# Reshaping a nanobody's interface with a colicin D immunity domain protein

The target is a colicin D immunity protein domain-containing protein, possibly one domain of it: MSIDLINLAKSAAKKEITADDFETKFFEGWRLEGESGVLAKDSKNIADCLYVIFDLAERYTSHPDRESYELDERALRAELEKALKNHGFL

The starting nanobody is: EVQLVESGGGLVQPGGSLTLSCAASGFTFRLNMMAWYRQAPGKKRELVAFITARGKTSYMDSVKGRFTISRDNAKNSVYLQMNSLRAEDTAVYYCAALDTELREYSWGQGTLVTVSS

Backbone model:
């Protein structure tokens, strides 16, 4: 479950999938966990990482006229890599 | 105190439409993810759709193209437009809010939707 979402983020950081594919699949995976999503029996480290990634996915946009808080594909990948390293998954 | 109050449920024939509404109070609505869940008798509760604070949406496969979640931050409300209703959509529908900082869900009381001839 939650490790699958971590692995999805790794794939996006490594350019194995597009940022658009990542966004779609991340929110779909989050929804599928949804019976108790917030309180899943993940370790604290996994949960902390996933909420950081949730924020990044929400801020991502493919539109070129993005606001300053929004991320393009390059920025998304960089922030995903940083979050994964900070939590010991890279 | 967080309060979520659903309305709009009722009896409708197959192929019909309903709009569910959820009025929220007691938290900063615009900063929360909002969701609709449903639970049919004897079934697990399932997440039907969610909408993030920035308007990103996700839907369960069986409702894609028929249901639309939306939010109105000025009215602290979230909506579920349900079209082309089927008997399998019969359930109690619950509004939920996720506080991503506290990682806590808040729940409404539910509103019954019955799809029957």
């Amino acid at each position: 479950m939650s490790i699958d979402l971590i692995n999805l983020a790794k794939s996006a950081a490594k350019k194995e999938i597009t940022a658009d594919d990542f966004e779609t699949k991340f929110f779909e995976g989050w929804r599928l966990e949804g019976e108790s999503g917030v309180l899943a029996k993940d370790s604290k480290n996994i949960a902390d990482c996933l909420y950081v990634i949730f924020d990044l996915a929400e801020r991502y946009t493919s539109h070129p006229d993005r606001e300053s808080y929004e991320l393009d594909e390059r920025a998304l990948r960089a922030e995903l890599e940083k979050a994964l390293k900070n939590h010991g998954f890279l | 105190e967080v309060q979520l109050v659903e309305s709009g449920g009722g009896l409708v024939q197959p192929g019909g439409s309903l709009t569910l509404s959820c009025a929220a109070s007691g938290f900063t609505f615009r900063l929360n993810m909002m969701a609709w869940y449903r639970q049919a008798p004897g079934k697990k509760r399932e997440l039907v759709a969610f909408i993030t604070a920035r308007g990103k949406t996700s839907y369960m496969d069986s409702v894609k193209g028929r249901f639309t979640i939306s939010r109105d931050n000025a009215k602290n409300s979230v909506y579920l437009q349900m079209n082309s209703l089927r008997a399998e959509d019969t359930a109690v529908y619950y509004c939920a809010a996720l506080d991503t900082e506290l990682r806590e869900y808040s729940w409404g009381q539910g509103t019954l939707v019955t799809v029957s001839s």

Residues are numbered sequentially along each chain, without antibody conventions. Every structure and binding outcome here comes from computation rather than measurement.

The site is mostly helical. The target presents aromatic Phe27, Trp30, Tyr51 and Phe54 alongside basic Arg31 and several acids, including Glu23, Glu28, Asp55 and Glu58. Initially, the nanobody's second binding loop, CDR2, covers target Phe27 and Glu58, its CDR3 reaches target Tyr51, and its framework meets target Arg31 and Gly34. Each trial modifies the best design so far, the incumbent.

## Trial 1: alanine 53 to proline, serine 58 to arginine

These CDR2 changes are predicted to strengthen binding greatly. Binder Ala53 makes a backbone hydrogen bond to target Glu58, whereas proline rests against target Phe54 and Glu58. Binder Ser58 contacts target Phe27 and Arg31, while arginine reaches target Thr24. The nanobody also shifts, gaining a hydrogen bond from its Tyr37 to target Arg31.

Proline may stiffen the loop and arginine may suit the acidic surface, but their contributions are not separated here. Both carry forward.

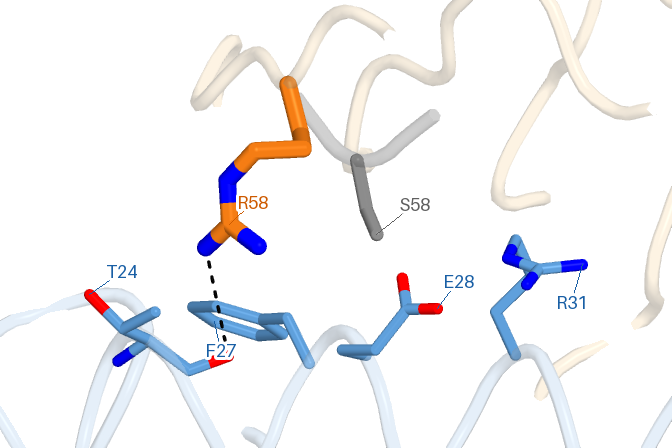
Serine 58 to arginine, with the old side chain gray, the new one orange, and target Thr24, Phe27, Glu28 and Arg31 blue. In every panel, a dashed line is a polar contact in that particular model; the description keeps to bonds found in a majority of the models.

## Trial 2: arginine 58 to aspartate

This charge reversal gives a far poorer predicted binder. The arginine that lies against target Thr24 is gone, and the variant cannot be placed reliably. Repulsion from target Glu28 is one possible cause. The incumbent stays.

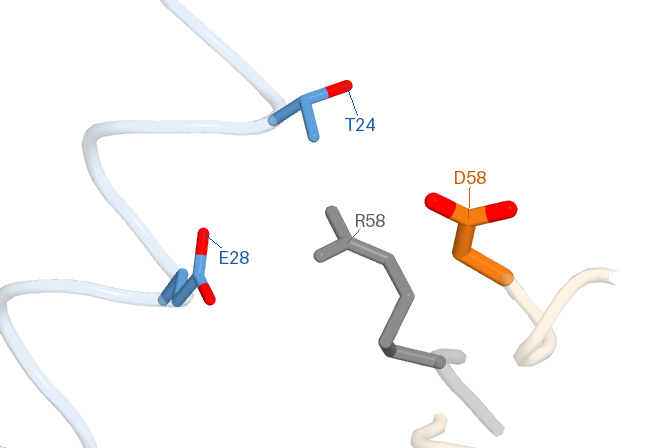
Arginine 58 to aspartate, beside target Thr24 and Glu28.

## Trial 3: leucine 31 to phenylalanine, proline 53 to serine

The pair is computed to be strongly unfavorable and is dropped. Binder position 31, in CDR1, makes no consistent target contact with either side chain. Binder Ser53 hydrogen-bonds to target Glu58 but lacks proline's packing against target Phe54, suggesting that polar contacts do not replace the ring's fit.

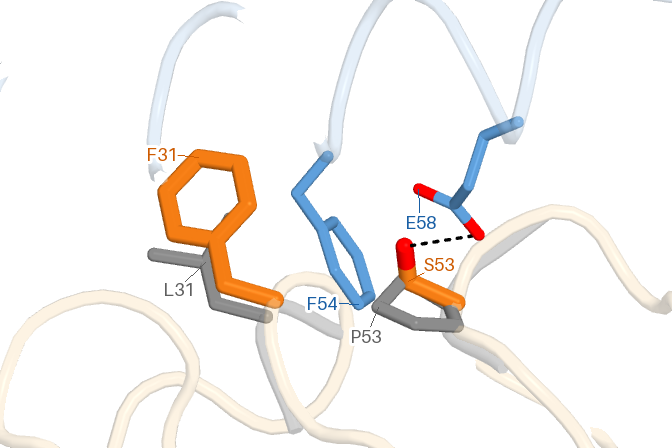
Proline 53 to serine and leucine 31 to phenylalanine, with target Phe54 and Glu58.

## Trial 4: threonine 100 to isoleucine, arginine 103 to glycine

Together, these CDR3 changes are expected to help. Binder Thr100 touches target Trp30 and Phe54, and the larger, nonpolar isoleucine adds target Tyr51. Binder Arg103 gives up a salt bridge to target Asp42 and a hydrogen bond to the target's Ala47 backbone, leaving a glycine that only grazes the surface. Elsewhere, binder Tyr37 gains a hydrogen bond to target Glu35.

Better coverage of the aromatic patch may outweigh the lost polar contacts. Both changes join the incumbent.

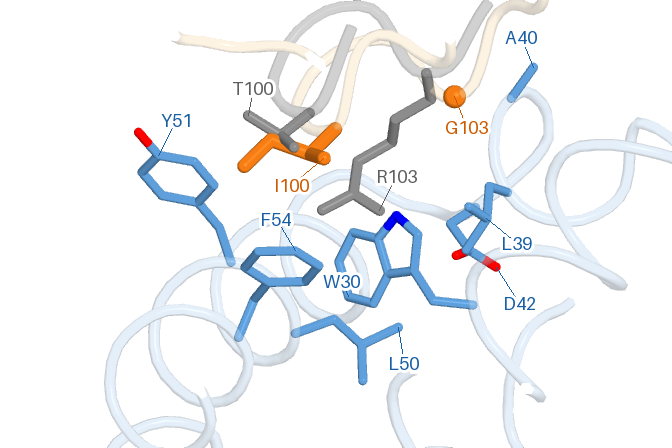
Arginine 103 to glycine and threonine 100 to isoleucine, with target Trp30, Leu39, Asp42, Tyr51 and Phe54.

## Trial 5: proline 53 to serine, glycine 103 to arginine

Binding is predicted to weaken sharply with these changes. Binder Ser53 again trades packing for hydrogen bonds to target Glu58. The restored arginine contacts target Trp30, Leu39 and Ala47 without recovering its salt bridge. Losing proline may be the main cost, though arginine could contribute. Neither change is kept.

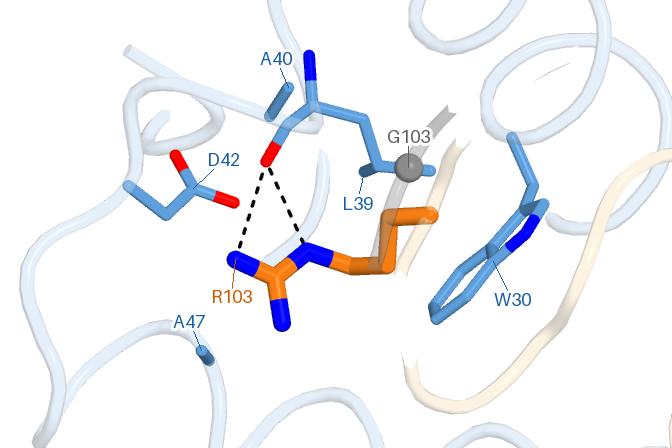
Glycine 103 to arginine, near target Trp30, Leu39, Asp42 and Ala47.

## Trial 6: arginine 58 to aspartate

On the present incumbent, this change is computed to be highly unfavorable and is discarded. Binder Arg58 now forms a salt bridge with target Glu28. Aspartate pairs with target Arg31 instead, while binder Tyr37 loses its hydrogen bond to that arginine and binder Phe50 loses contact with target Glu28. A new salt bridge apparently need not repay the disruption around it.

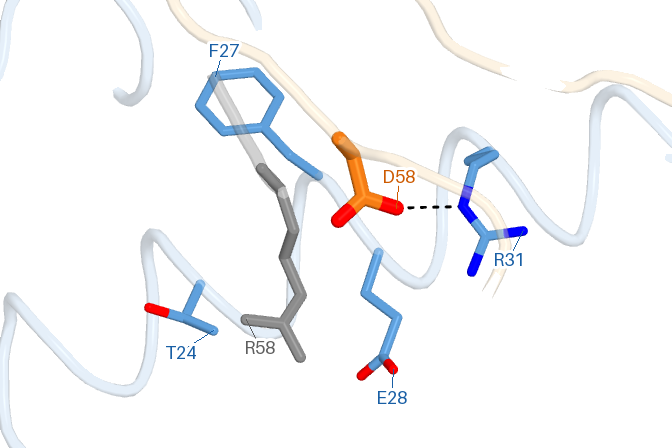
Arginine 58 to aspartate, among target Thr24, Phe27, Glu28 and Arg31.

## Trial 7: proline 53 to serine, arginine 58 to aspartate

The combination is a much poorer predicted binder, so the incumbent stands. It removes both the ring that meets target Phe54 and the positive charge that pairs with target Glu28. No dependable binding arrangement emerges, leaving the new contacts unknown.

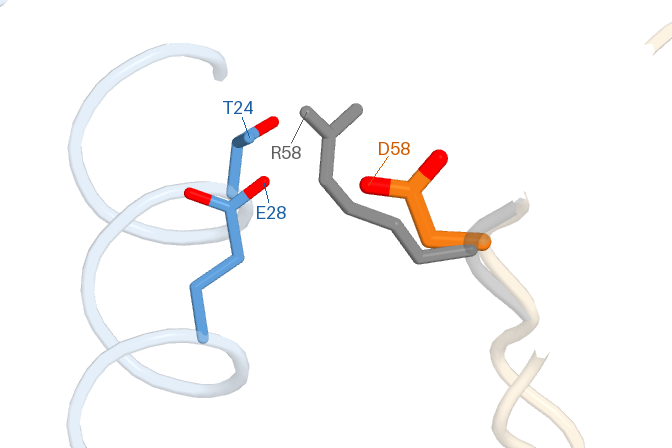
Arginine 58 to aspartate, overlaid on the earlier design's pose beside target Thr24 and Glu28.

## Trial 8: threonine 52 to tyrosine, leucine 98 to phenylalanine

These enlargements are expected to hurt considerably and are not retained. Binder Thr52 fits against target Phe27 and Phe54 and hydrogen-bonds to target Glu58, while binder Leu98 lies on target Trp30 and Gly34. Aromatic rings might crowd either spot, but the variant's placement is too uncertain to tell.

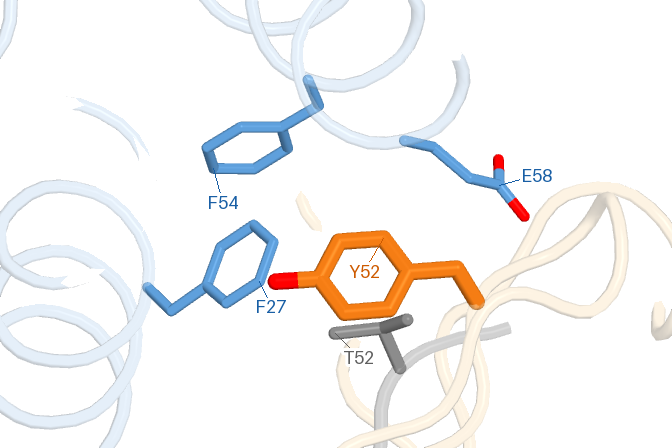
Threonine 52 to tyrosine, with target Phe27, Phe54 and Glu58.

## Trial 9: proline 53 to alanine

This reversion alone is predicted to weaken binding greatly. Without proline against target Phe54 and Glu58, the nanobody has no reliable modelled position. The single change isolates proline's value, although packing and backbone rigidity both remain plausible reasons. Proline stays.

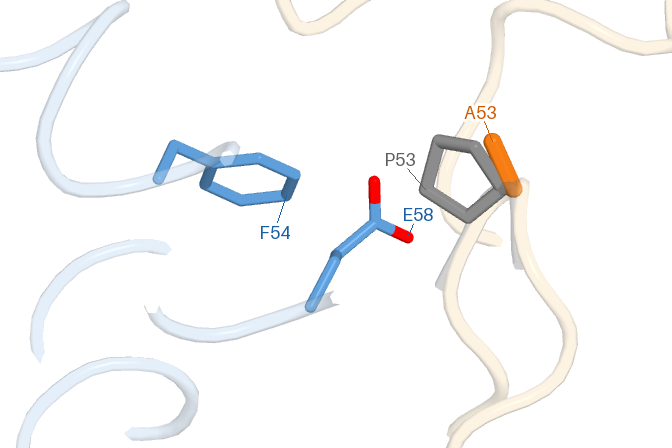
Proline 53 to alanine, beside target Phe54 and Glu58.

## Trial 10: proline 53 to serine, isoleucine 100 to threonine

A far poorer predicted binder results, and the incumbent remains. Both original side chains touch target Phe54, and both replacements are more polar. Reduced hydrophobic packing is a reasonable guess, but there is no trustworthy model of the complex to check it against.

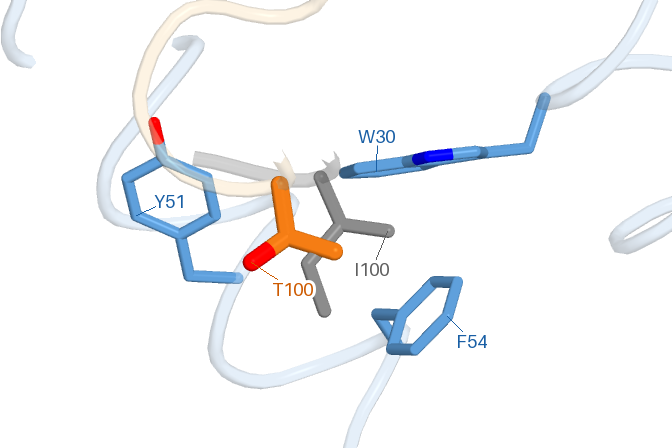
Isoleucine 100 to threonine, with target Trp30, Tyr51 and Phe54.

## Trial 11: methionine 33 to isoleucine, arginine 54 to histidine

These changes are computed to be very unfavorable. At binder position 33, isoleucine keeps target Phe54 but exchanges target Phe27 and Arg31 for Trp30. At binder position 54, histidine hydrogen-bonds to target Glu58 but loses arginine's salt bridge to target Asp55 and its contact with target Tyr69. Shorter and usually neutral, histidine probably suits this acidic patch less well, though either change could be responsible. Both are dropped.

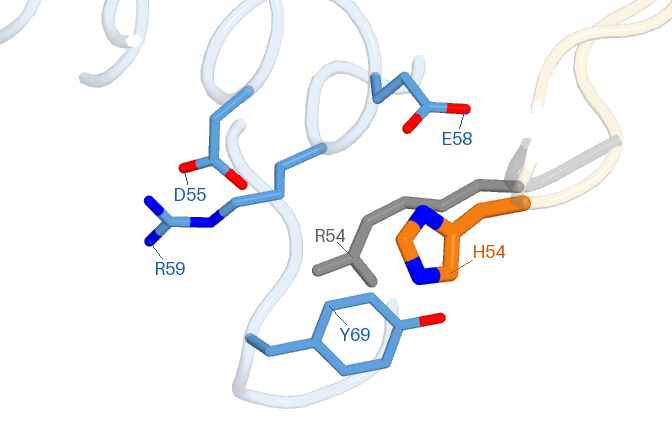
Arginine 54 to histidine, near target Asp55, Glu58, Arg59 and Tyr69.

## Trial 12: leucine 98 to tyrosine, isoleucine 100 to glycine

This pair is expected to hurt binding substantially and is set aside. Binder Tyr98 retains leucine's contacts and adds target Leu39. Binder Gly100, however, has no side chain to cover target Trp30, Tyr51 and Phe54. Uncovering those rings likely costs more than tyrosine can return.

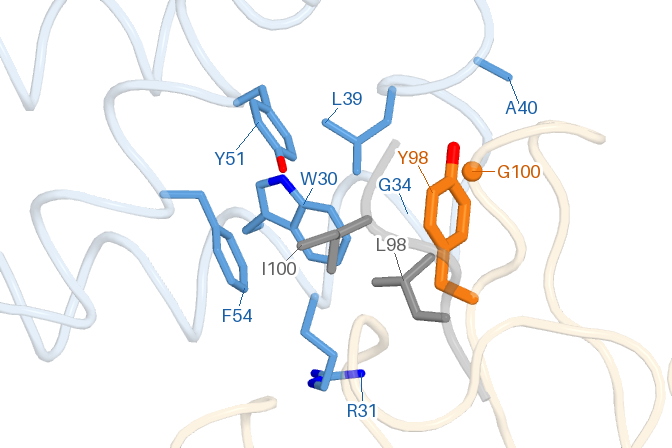
Leucine 98 to tyrosine and isoleucine 100 to glycine, with target Trp30, Gly34, Leu39, Tyr51 and Phe54.

## Trial 13: glutamate 101 to arginine

Reversing this CDR3 charge is predicted to strengthen binding. Glutamate rests against target Tyr51, and arginine keeps that contact while adding a hydrogen bond to it. Binder Met33 also picks up target Trp30. The new bond and a better charge match with the acidic target may both contribute. This variant becomes the incumbent.

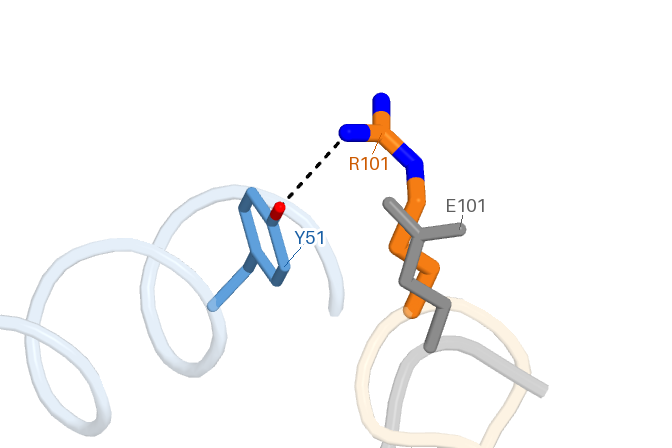
Glutamate 101 to arginine, beside target Tyr51.

## Trial 14: isoleucine 100 to glutamate, arginine 101 to threonine

The two changes are computed to be strongly unfavorable. Binder Glu100 still meets target Trp30 and Phe54 but loses target Tyr51, which binder Thr101 only brushes, without arginine's hydrogen bond. Placing a carboxylate against aromatic rings probably adds a cost for shedding water. The incumbent is unchanged.

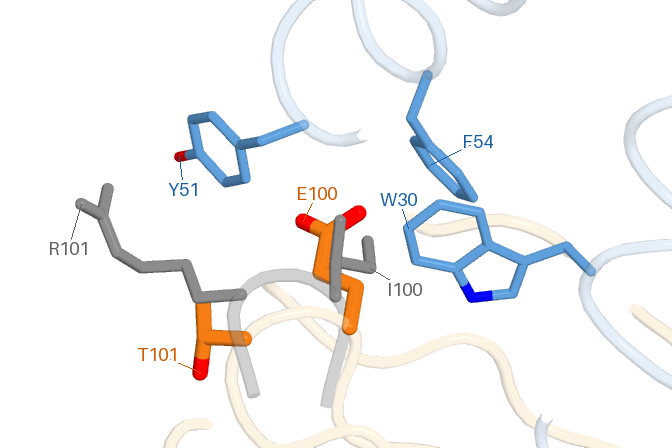
Isoleucine 100 to glutamate and arginine 101 to threonine, with target Trp30, Tyr51 and Phe54.

## Trial 15: lysine 56 to asparagine

This change makes a much poorer predicted binder. Binder Lys56 lies along target Phe27 and Glu58, forms a salt bridge with target Glu23, and hydrogen-bonds to the target's Tyr60 backbone. Short, neutral asparagine presumably cannot do all this, although the variant's position is unresolved. Lysine is retained.

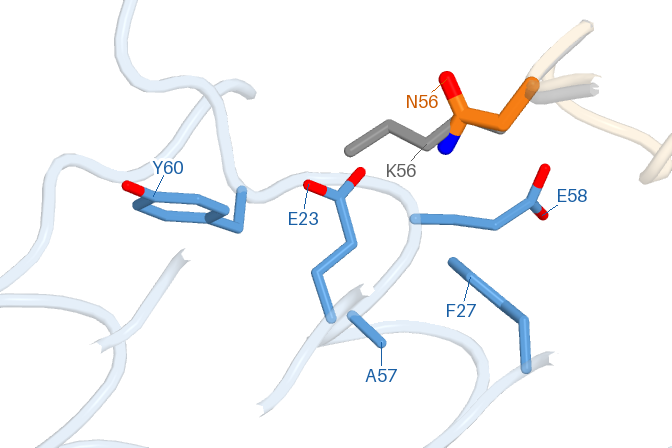
Lysine 56 to asparagine, overlaid on the earlier design's pose with target Glu23, Phe27, Glu58 and Tyr60.

## Trial 16: proline 53 to alanine, isoleucine 100 to threonine

Restoring these starting residues is expected to hurt greatly. Binder Ala53 loses target Phe54 and scarcely reaches target Glu58, while binder Thr100 keeps only target Phe54. Binder Met33 and Thr52 also lose aromatic contacts, suggesting a generally looser fit. The incumbent holds.

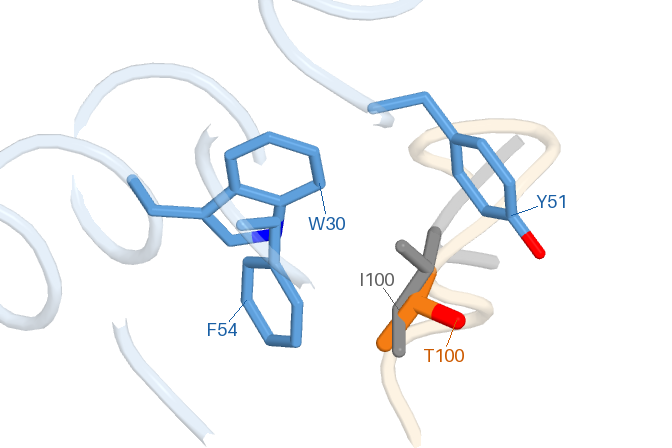
Isoleucine 100 to threonine, against target Trp30, Tyr51 and Phe54.

## The resulting design

The best design comes from trial 13 and is a far better predicted binder than the start: EVQLVESGGGLVQPGGSLTLSCAASGFTFRLNMMAWYRQAPGKKRELVAFITPRGKTRYMDSVKGRFTISRDNAKNSVYLQMNSLRAEDTAVYYCAALDIRLGEYSWGQGTLVTVSS

It carries Pro53, Arg58, Ile100, Arg101 and Gly103, and its interface is modelled with confidence.

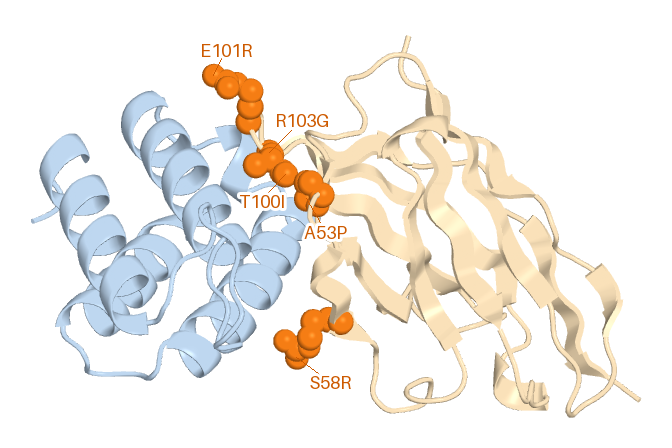
The final complex, with the target pale blue, the binder pale orange, and side chains that differ from the start as orange spheres.

## What this target wants from a binder

The predictions favor nonpolar side chains on the target's aromatic patch: binder Pro53 against target Phe54, and binder Ile100 across target Trp30, Tyr51 and Phe54. Proline has support from a single change, whereas isoleucine's evidence comes from pairs, as does that for binder Met33, Thr52, Leu98 and Gly103.

Around that patch, they favor long, positive side chains. Binder Lys56 pairs with target Glu23, binder Arg101 hydrogen-bonds to target Tyr51, and binder Arg58 ends up hydrogen-bonded to the target's Thr24 backbone. Each is supported by a single change, while the case for binder Arg54, paired with target Asp55, is less direct.

In the binder, the predictions argue against aspartate at 58, asparagine at 56 and alanine at 53. Paired changes also caution against serine at 53, glycine or polar residues at 100, and aromatic bulk at 52 and 98 together.